Biochemist: The target is a lipocalin-like domain-containing protein from Parabacteroides, or possibly one domain of it: MFGKWQLQKVEASGNVQNVDTVYFNFEHSLFMYQVYVTEIDSFRHQYGYNTLEGEKTLLLELENDPRPISKFLPYTDWNSSKQTYTIDKLESKQLILSREGKTYTFRKF

The starting nanobody, numbered sequentially like the target, is: QVQLVESGGGLVQAGGSLRLSCAASERIDRFAAMGWFRQAPGKEREFVAAISLIFGDTDYADSVKGRFTISRDNNKNTISLQMNSLKPEDTAVYYCAAGYGANALSIEEHYKHWGQGTQVTVSS

Modelled complex:
């Protein structure tokens, strides 16, 4: 899972939303949520950790330091500092995550 | 500056349908979310429906869930609200709103731009 992954689309209930502004970055236990914010023409990011539970459960957590996560969460679809995904597919160039009836397709960046 | 203009309001009988539209003066892909709020006379403005323009999530007030559908137009400068099975209690001024938060879509404070509103009246 090491490296930078660009979100390509989010699918739910037969609907497809194309996305190209969201990046998940992994390096060992480190995780970084990164977003290109079109309003300000700039990137914002938040660091945290990733934990793999078993083979298919990915727990992501964002730290509230050095910046409050409350300032970052509005750029995401998260409502808290923690989010759990199911890994549906992990290949050298493609990562597919799911949660709560939504499927997230990433490509290696 | 951003301007939002609602259209499609009017008078309709109970059980009928209306489709509201909201046109933005800028491309809507610059916003994280757009949605609809409504205000009946003598009541607080309340959340109706919203869509994340980043992640595609939708959220609805319990009172309209299953009857109303928010959608994004293919040209990306318009969102719409299809209102079916209308009831007299749906009578209100409906406001289009746009903001920069993609989470917690029902939170009014996340919306920075507002339209002037369009009247929807549902007669019994």
């Amino acid at each position: 899972m090491f490296g930078k992954w660009q979100l390509q689309k989010v699918e739910a209930s037969g609907n497809v939303q194309n996305v190209d502004t969201v990046y998940f970055n992994f390096e060992h236990s480190l995780f970084m949520y990164q977003v290109y914010v079109t309003e300000i023409d700039s990137f914002r990011h938040q660091y945290g950790y990733n934990t793999l539970e078993g083979e298919k459960t990915l727990l992501l957590e964002l730290e509230n330091d050095p910046r409050p996560i409350s300032k970052f969460l509005p750029y995401t679809d998260w409502n808290s500092s923690k989010q759990t995904y199911t890994i549906d597919k992990l290949e050298s160039k493609q990562l597919i995550l799911s949660r709560e009836g939504k499927t997230y397709t990433f490509r290696k960046f | 500056q951003v301007q939002l203009v609602e259209s499609g309001g009017g008078l309709v009988q109970a059980g009928g349908s209306l489709r509201l539209s909201c046109a933005a003066s800028e491309r809507i892909d610059r916003f994280a979310a757009m949605g609809w709020f409504r205000q009946a006379p003598g009541k607080e403005r309340e959340f109706v429906a919203a869509i994340s323009l980043i992640f595609g999530d939708t959220d609805y007030a319990d009172s309209v869930k299953g009857r109303f559908t928010i959608s994004r137009d293919n040209n990306k400068n318009t969102i719409s609200l299809q209102m079916n099975s209308l009831k007299p209690e749906d009578t209100a001024v409906y406001y289009c709103a746009a903001g920069y938060g993609a989470n917690a879509l029902s939170i009014e404070e996340h919306y920075k731009h507002w339209g002037q509103g369009t009247q929807v009246t549902v007669s019994s």

Structural biologist: All structures and binding changes here are computed, not measured, and reflect how a prediction rates each variant's interface.

Biochemist: What happens with the nanobody replacements D29S in CDR1, G56L in CDR2 and N103G in CDR3?

Structural biologist: Predicted affinity increases, making this the parent sequence. G56 only grazes target Q17, whereas leucine lies against V10, E11 and N15 through Q17. Position 103 trades a hydrogen bond to target W78's backbone for backbone pairing with P74 and T76, and 29 loses a faint touch on T38. Binder I54, F55 and H110 also gain contacts, but this design alone cannot apportion credit.

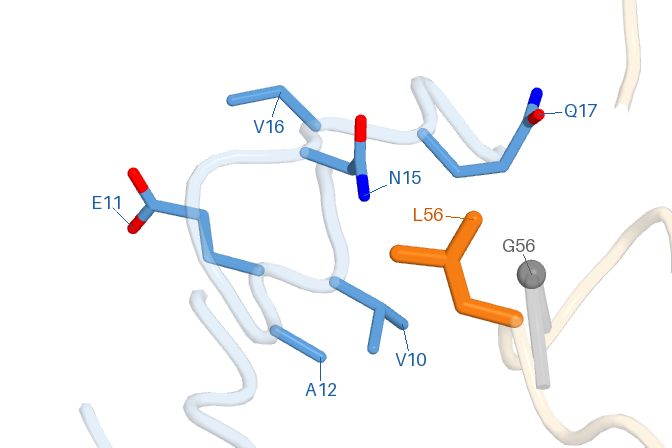
G56L beside target V10, E11 and N15 through Q17, with the old side chain gray, the new one orange and target residues blue. Here and below, any dashes link polar atoms that lie close in one sampled model; the discussion ignores those that don't recur across predictions.

Biochemist: And I54V and F55T in CDR2, with G103F?

Structural biologist: The design ranks far worse, with no reliable placement on the target. In the parent, I54 rests on target V19 and F55 on T76, D77 and Y104. Shrinking both while adding bulk at 103 could disrupt both loops.

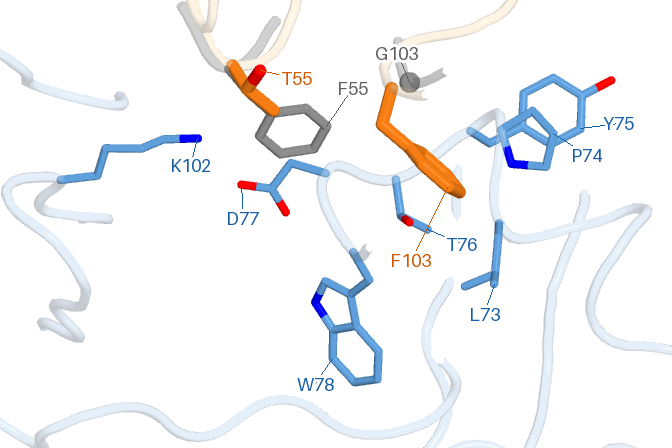
G103F and F55T, laid onto the parent's pose, near target L73 through W78 and K102.

Biochemist: What about Y100S in CDR3?

Structural biologist: A predicted loss. Tyrosine lies against target E39, while serine hydrogen-bonds to it, as binder H113 now does. Binder R30 loses its backbone bond to T38. The new bonds apparently don't compensate.

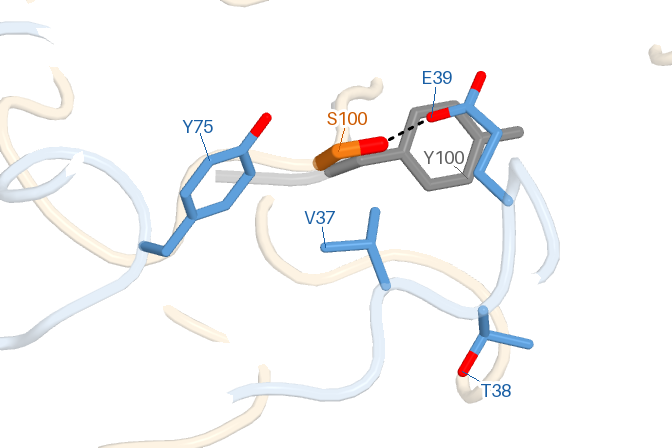
Y100S near target V37, T38, E39 and Y75.

Biochemist: Suppose we combine F55Y, Y100F and A102I?

Structural biologist: The modelled interface deteriorates sharply. Y55 adds hydrogen bonds to target Y33 and the Y75 backbone, and shifts its packing from Y104 to V22. F100 still meets E39, and CDR3's I102 keeps its backbone bond to P74. These contacts don't explain the drop.

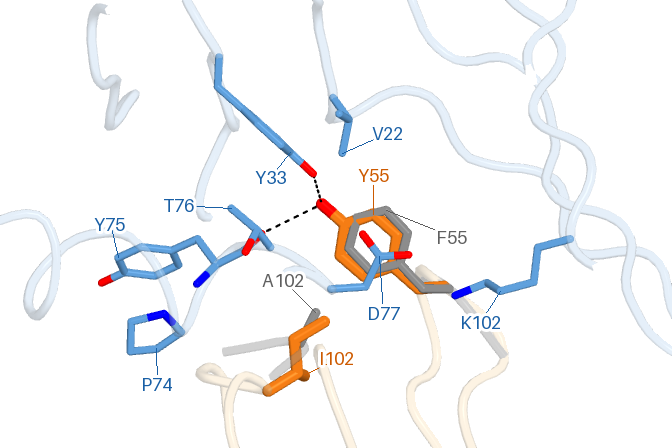
F55Y and A102I among target V22, Y33, P74 through D77 and K102.

Biochemist: How does H110P, further along CDR3, fare?

Structural biologist: It ranks lower. Histidine sits against P74 in a target helix, and proline makes no lasting contact. Losing that packing is a plausible cause, though proline also restricts the backbone.

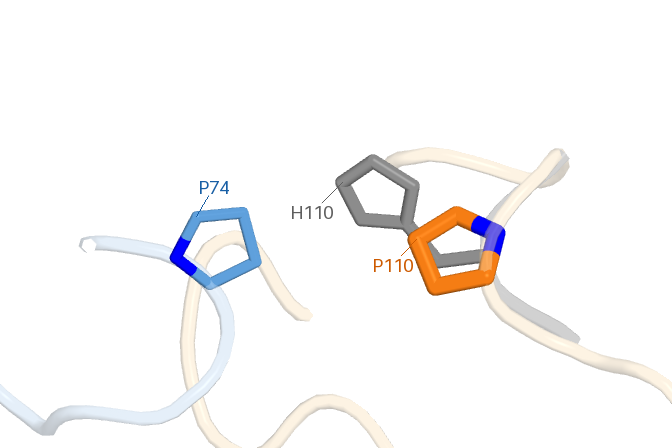
H110P beside target P74.

Biochemist: And reversing a CDR3 charge with K112E?

Structural biologist: Predicted affinity decreases steeply. Lysine only brushes target E39, but glutamate puts another negative charge near it, so repulsion is the likely reason.

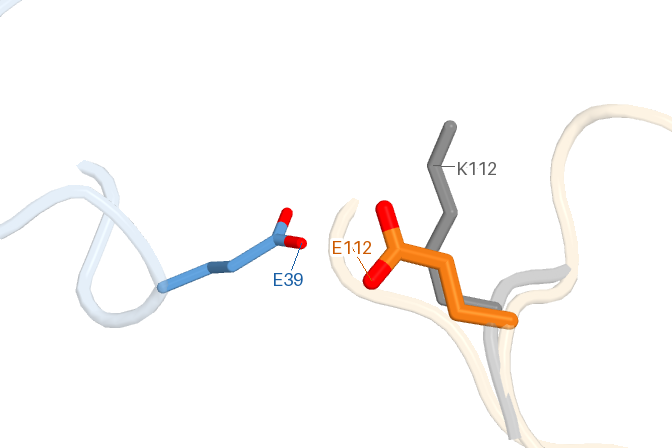
K112E near target E39.

Biochemist: What does Y100R do?

Structural biologist: It brings a large predicted loss. Despite its positive charge, arginine forms no salt bridge with target E39 and moves onto V37 and I40. As with serine, binder H113 bonds to E39 and R30 releases T38, suggesting that tyrosine helps position its surroundings.

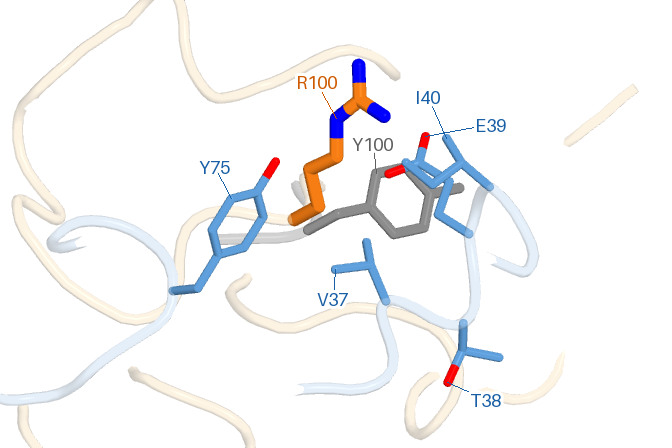
Y100R beside target V37 through I40 and Y75.

Biochemist: How about L53I in CDR2, with G103N and K112A?

Structural biologist: That design ranks worse. Either side chain at 53 barely reaches target Q17, and A112 loses the faint E39 contact. N103 bonds to the L73 and W78 backbone and touches P74, replacing glycine's backbone pairing. Binder H110 leaves P74, while L56 gains A12. The lost pairing may matter, but it isn't isolated.

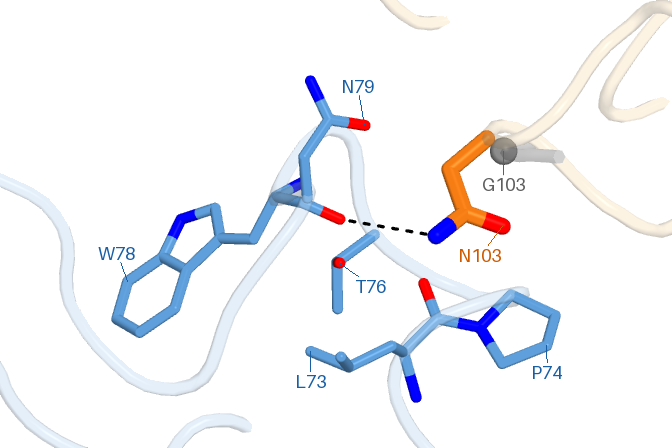
G103N among target L73, P74, T76, W78 and N79.

Biochemist: And Y100N, A102N and G103W together?

Structural biologist: They rank much lower. N100 touches and hydrogen-bonds to target E39, and N102 retains the P74 backbone bond. W103 spreads over L73, P74, W78 and N79, keeping glycine's backbone bond to T76 but not to P74. Broader contact doesn't ensure a better prediction.

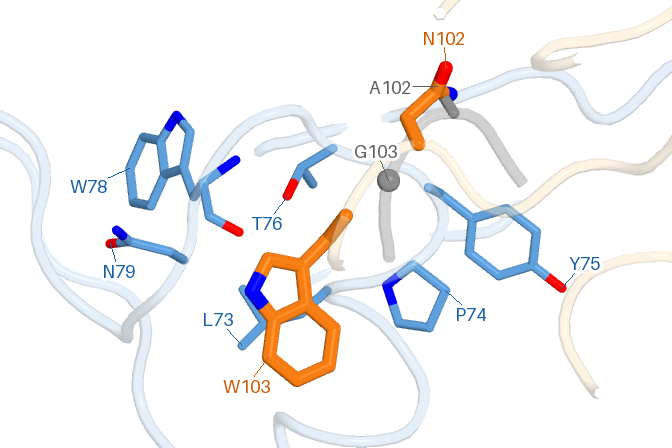
G103W and A102N near target L73 through T76, W78 and N79.

Biochemist: What comes of L53S alone?

Structural biologist: Predicted affinity decreases greatly. Leucine hardly touches target Q17, while serine gains a backbone-mediated hydrogen bond to it, and binder L56 reaches A12. That doesn't account for the loss; perhaps leucine supports the shape of CDR2.

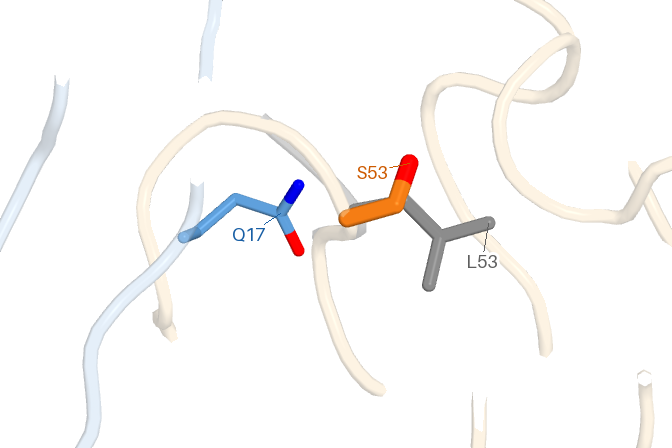
L53S beside target Q17.

Biochemist: Now F55D, with G101V and H110M in CDR3?

Structural biologist: A heavy predicted loss, without a trustworthy binding pose. Aspartate would replace a well-packed ring with a negative charge near target D77. That looks unfavorable, but 101 and 110, both near target P74 in the parent, change too.

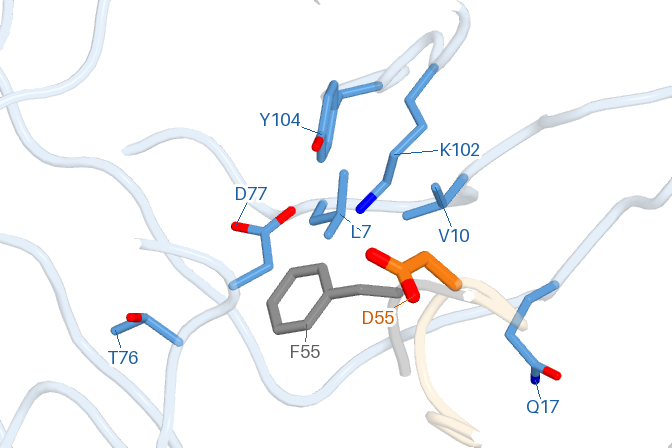
F55D, laid onto the parent's pose, near target T76, D77, K102 and Y104.

Biochemist: What if L56G restores the original glycine?

Structural biologist: The modelled interface deteriorates. Leucine's spread across the target's strands shrinks to a graze on Q17. Binder I54 also loses V19, and F55 its backbone bond to K102. This isolates leucine's contribution and suggests it steadies its neighbors.

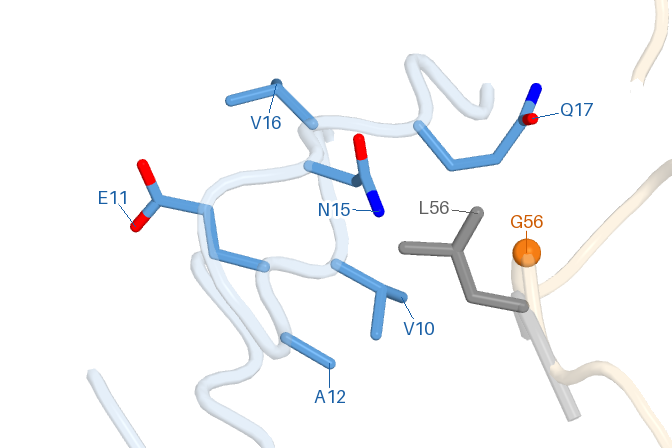
L56G beside target V10 through A12 and N15 through Q17.

Biochemist: And next door in CDR2, D57S?

Structural biologist: It ranks far lower. Aspartate forms a salt bridge with target K102, although target D77 is nearby. Serine removes that like-charge pairing but offers K102 only a hydrogen bond, so the bridge seems worth any repulsion.

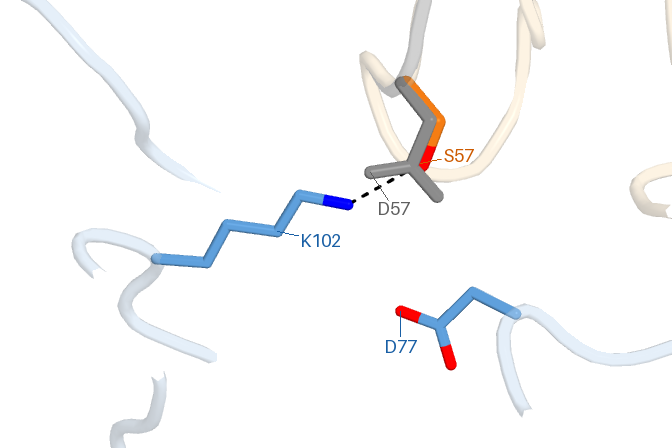
D57S near target D77 and K102.

Biochemist: What about Y100H, A102G and G103E?

Structural biologist: The design ranks much worse, and its position on the target is uncertain. The parent uses these residues to pack against target E39 and pair with the P74 and T76 backbone. Any of the replacements could unsettle that arrangement.

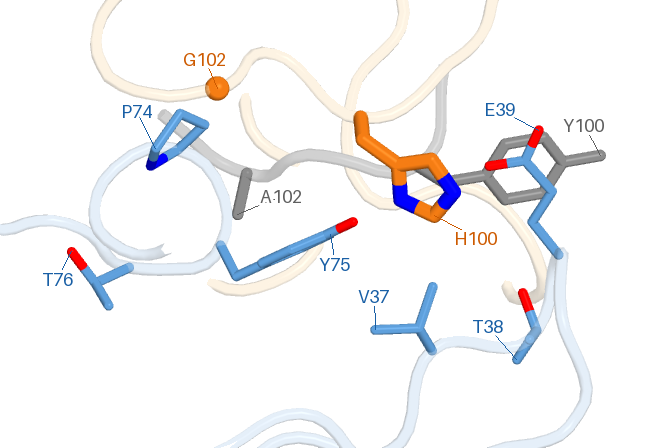
Y100H and A102G, laid onto the parent's pose, near target V37 through E39 and P74 through T76.

Biochemist: Then R30T in CDR1, with L56M and A102P?

Structural biologist: Predicted affinity decreases markedly, and no dependable pose emerges. The parent's R30 bonds to target T38, L56 covers the strands, and A102 pairs with P74's backbone. Proline lacks the amide hydrogen for such pairing, making it a suspect, though an unproven one.

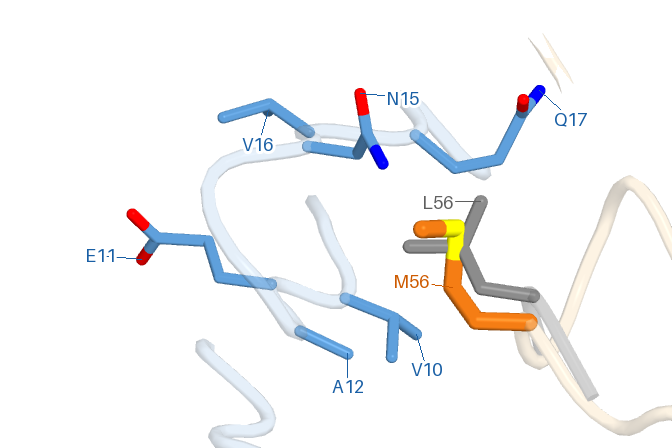
L56M near target V10 through A12 and N15 through Q17.

Biochemist: How does G101I do?

Structural biologist: The modelled interface improves, and this becomes the parent sequence. Glycine scarcely reaches the target's helical P74 and Y75, whereas isoleucine nestles against both. Its nonpolar side chain probably suits their rings and fills space glycine leaves empty.

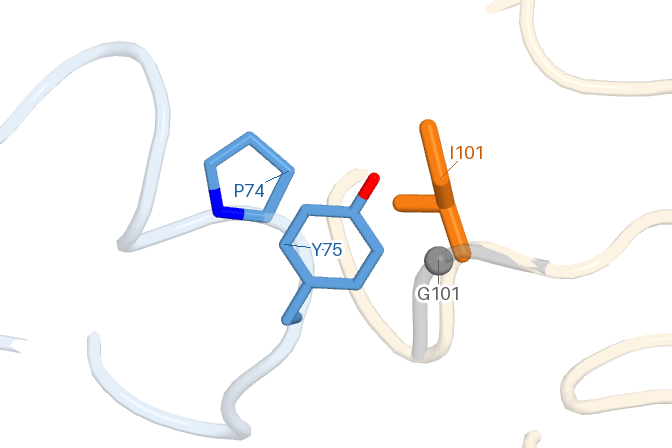
G101I beside target P74 and Y75.

Biochemist: On that parent, what does D57L give?

Structural biologist: A predicted loss. The salt bridge to target K102 disappears, and leucine only skims K102 and D77. Binder L56 gains A12, apparently too little to offset the missing charge pair.

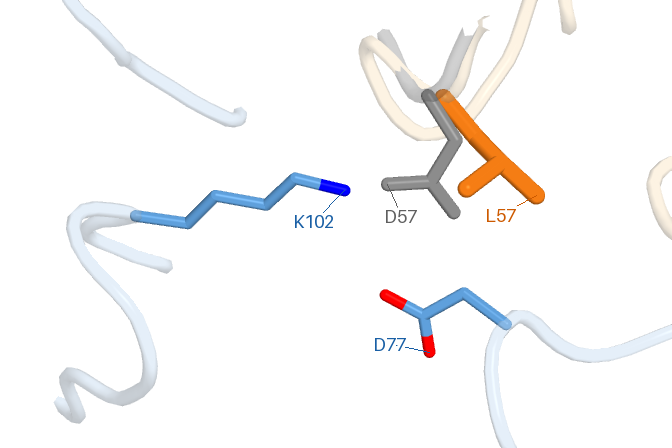
D57L near target D77 and K102.

Biochemist: And D57E?

Structural biologist: It ranks lower, although glutamate keeps both the bridge to target K102 and the proximity to D77. The contacts don't distinguish them; aspartate's shorter reach may simply fit better.

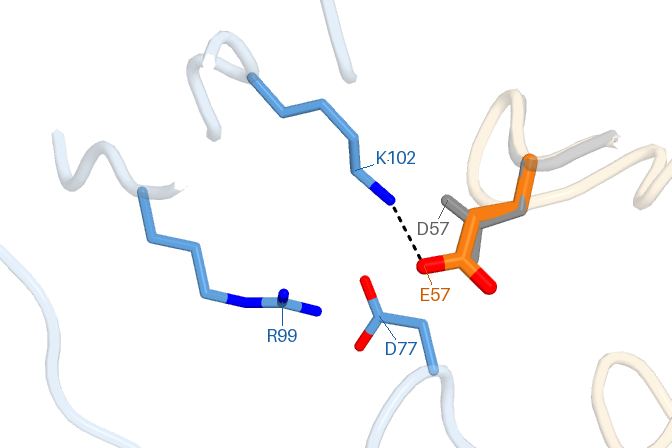
D57E among target D77, R99 and K102.

Biochemist: What about Y100R with I101 alongside?

Structural biologist: Predicted affinity decreases, though less steeply than before. Arginine now keeps tyrosine's contact with target E39 while reaching V37 and I40, but still forms no salt bridge. Again binder H113 bonds to E39 and R30 loses T38.

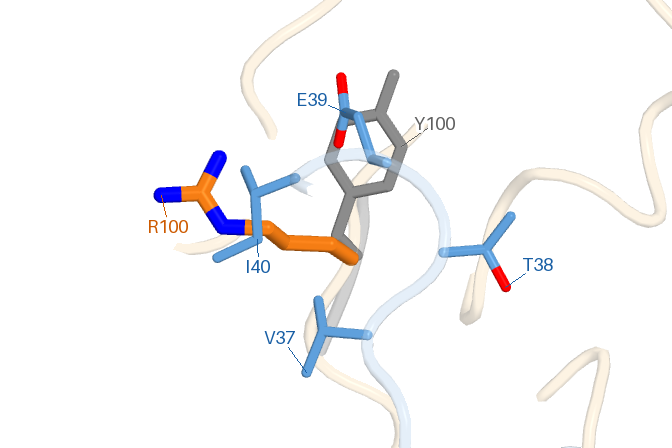
Y100R beside target V37 through I40.

Biochemist: So which design ranks highest overall?

Structural biologist: The one carrying D29S, G56L, G101I and N103G. It ranks far better than the start, with moderate confidence in its modelled interface: QVQLVESGGGLVQAGGSLRLSCAASERISRFAAMGWFRQAPGKEREFVAAISLIFLDTDYADSVKGRFTISRDNNKNTISLQMNSLKPEDTAVYYCAAGYIAGALSIEEHYKHWGQGTQVTVSS

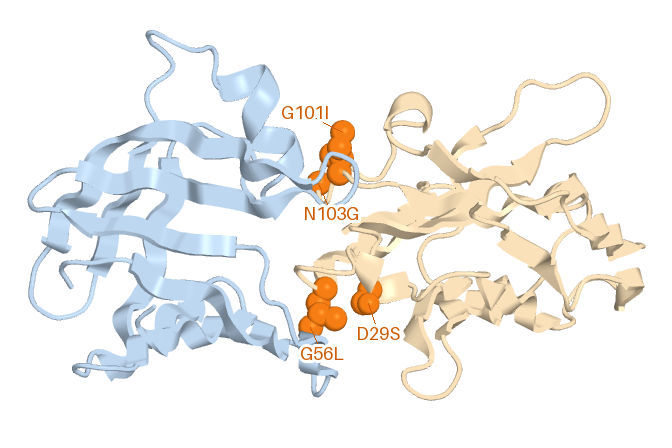
The final complex, with the target pale blue, the binder pale orange and side chains that differ from the start as orange spheres.

Biochemist: What does this target want from a binder?

Structural biologist: The predictions favor nonpolar packing from CDR2 and CDR3. Binder L56 covers the target's strands around V10 and Q17, and I101 covers P74 and Y75; both outrank glycine in single replacements. Binder I54 meets V19 and F55 meets V22, T76 and D77, though neither is varied alone.

They also favor binder D57 bridging to target K102, Y100 against E39, H110 near P74, and leucine over serine at 53. Small residues at 102 and 103 pair with P74's backbone, although the evidence for their size comes only from combined replacements.

They disfavor a negative charge at binder 112 near target E39, proline at 110, a neutral or longer side chain at 57, and serine or arginine at 100. An added hydrogen bond is no guarantee of a predicted gain, particularly when it costs existing packing or a salt bridge.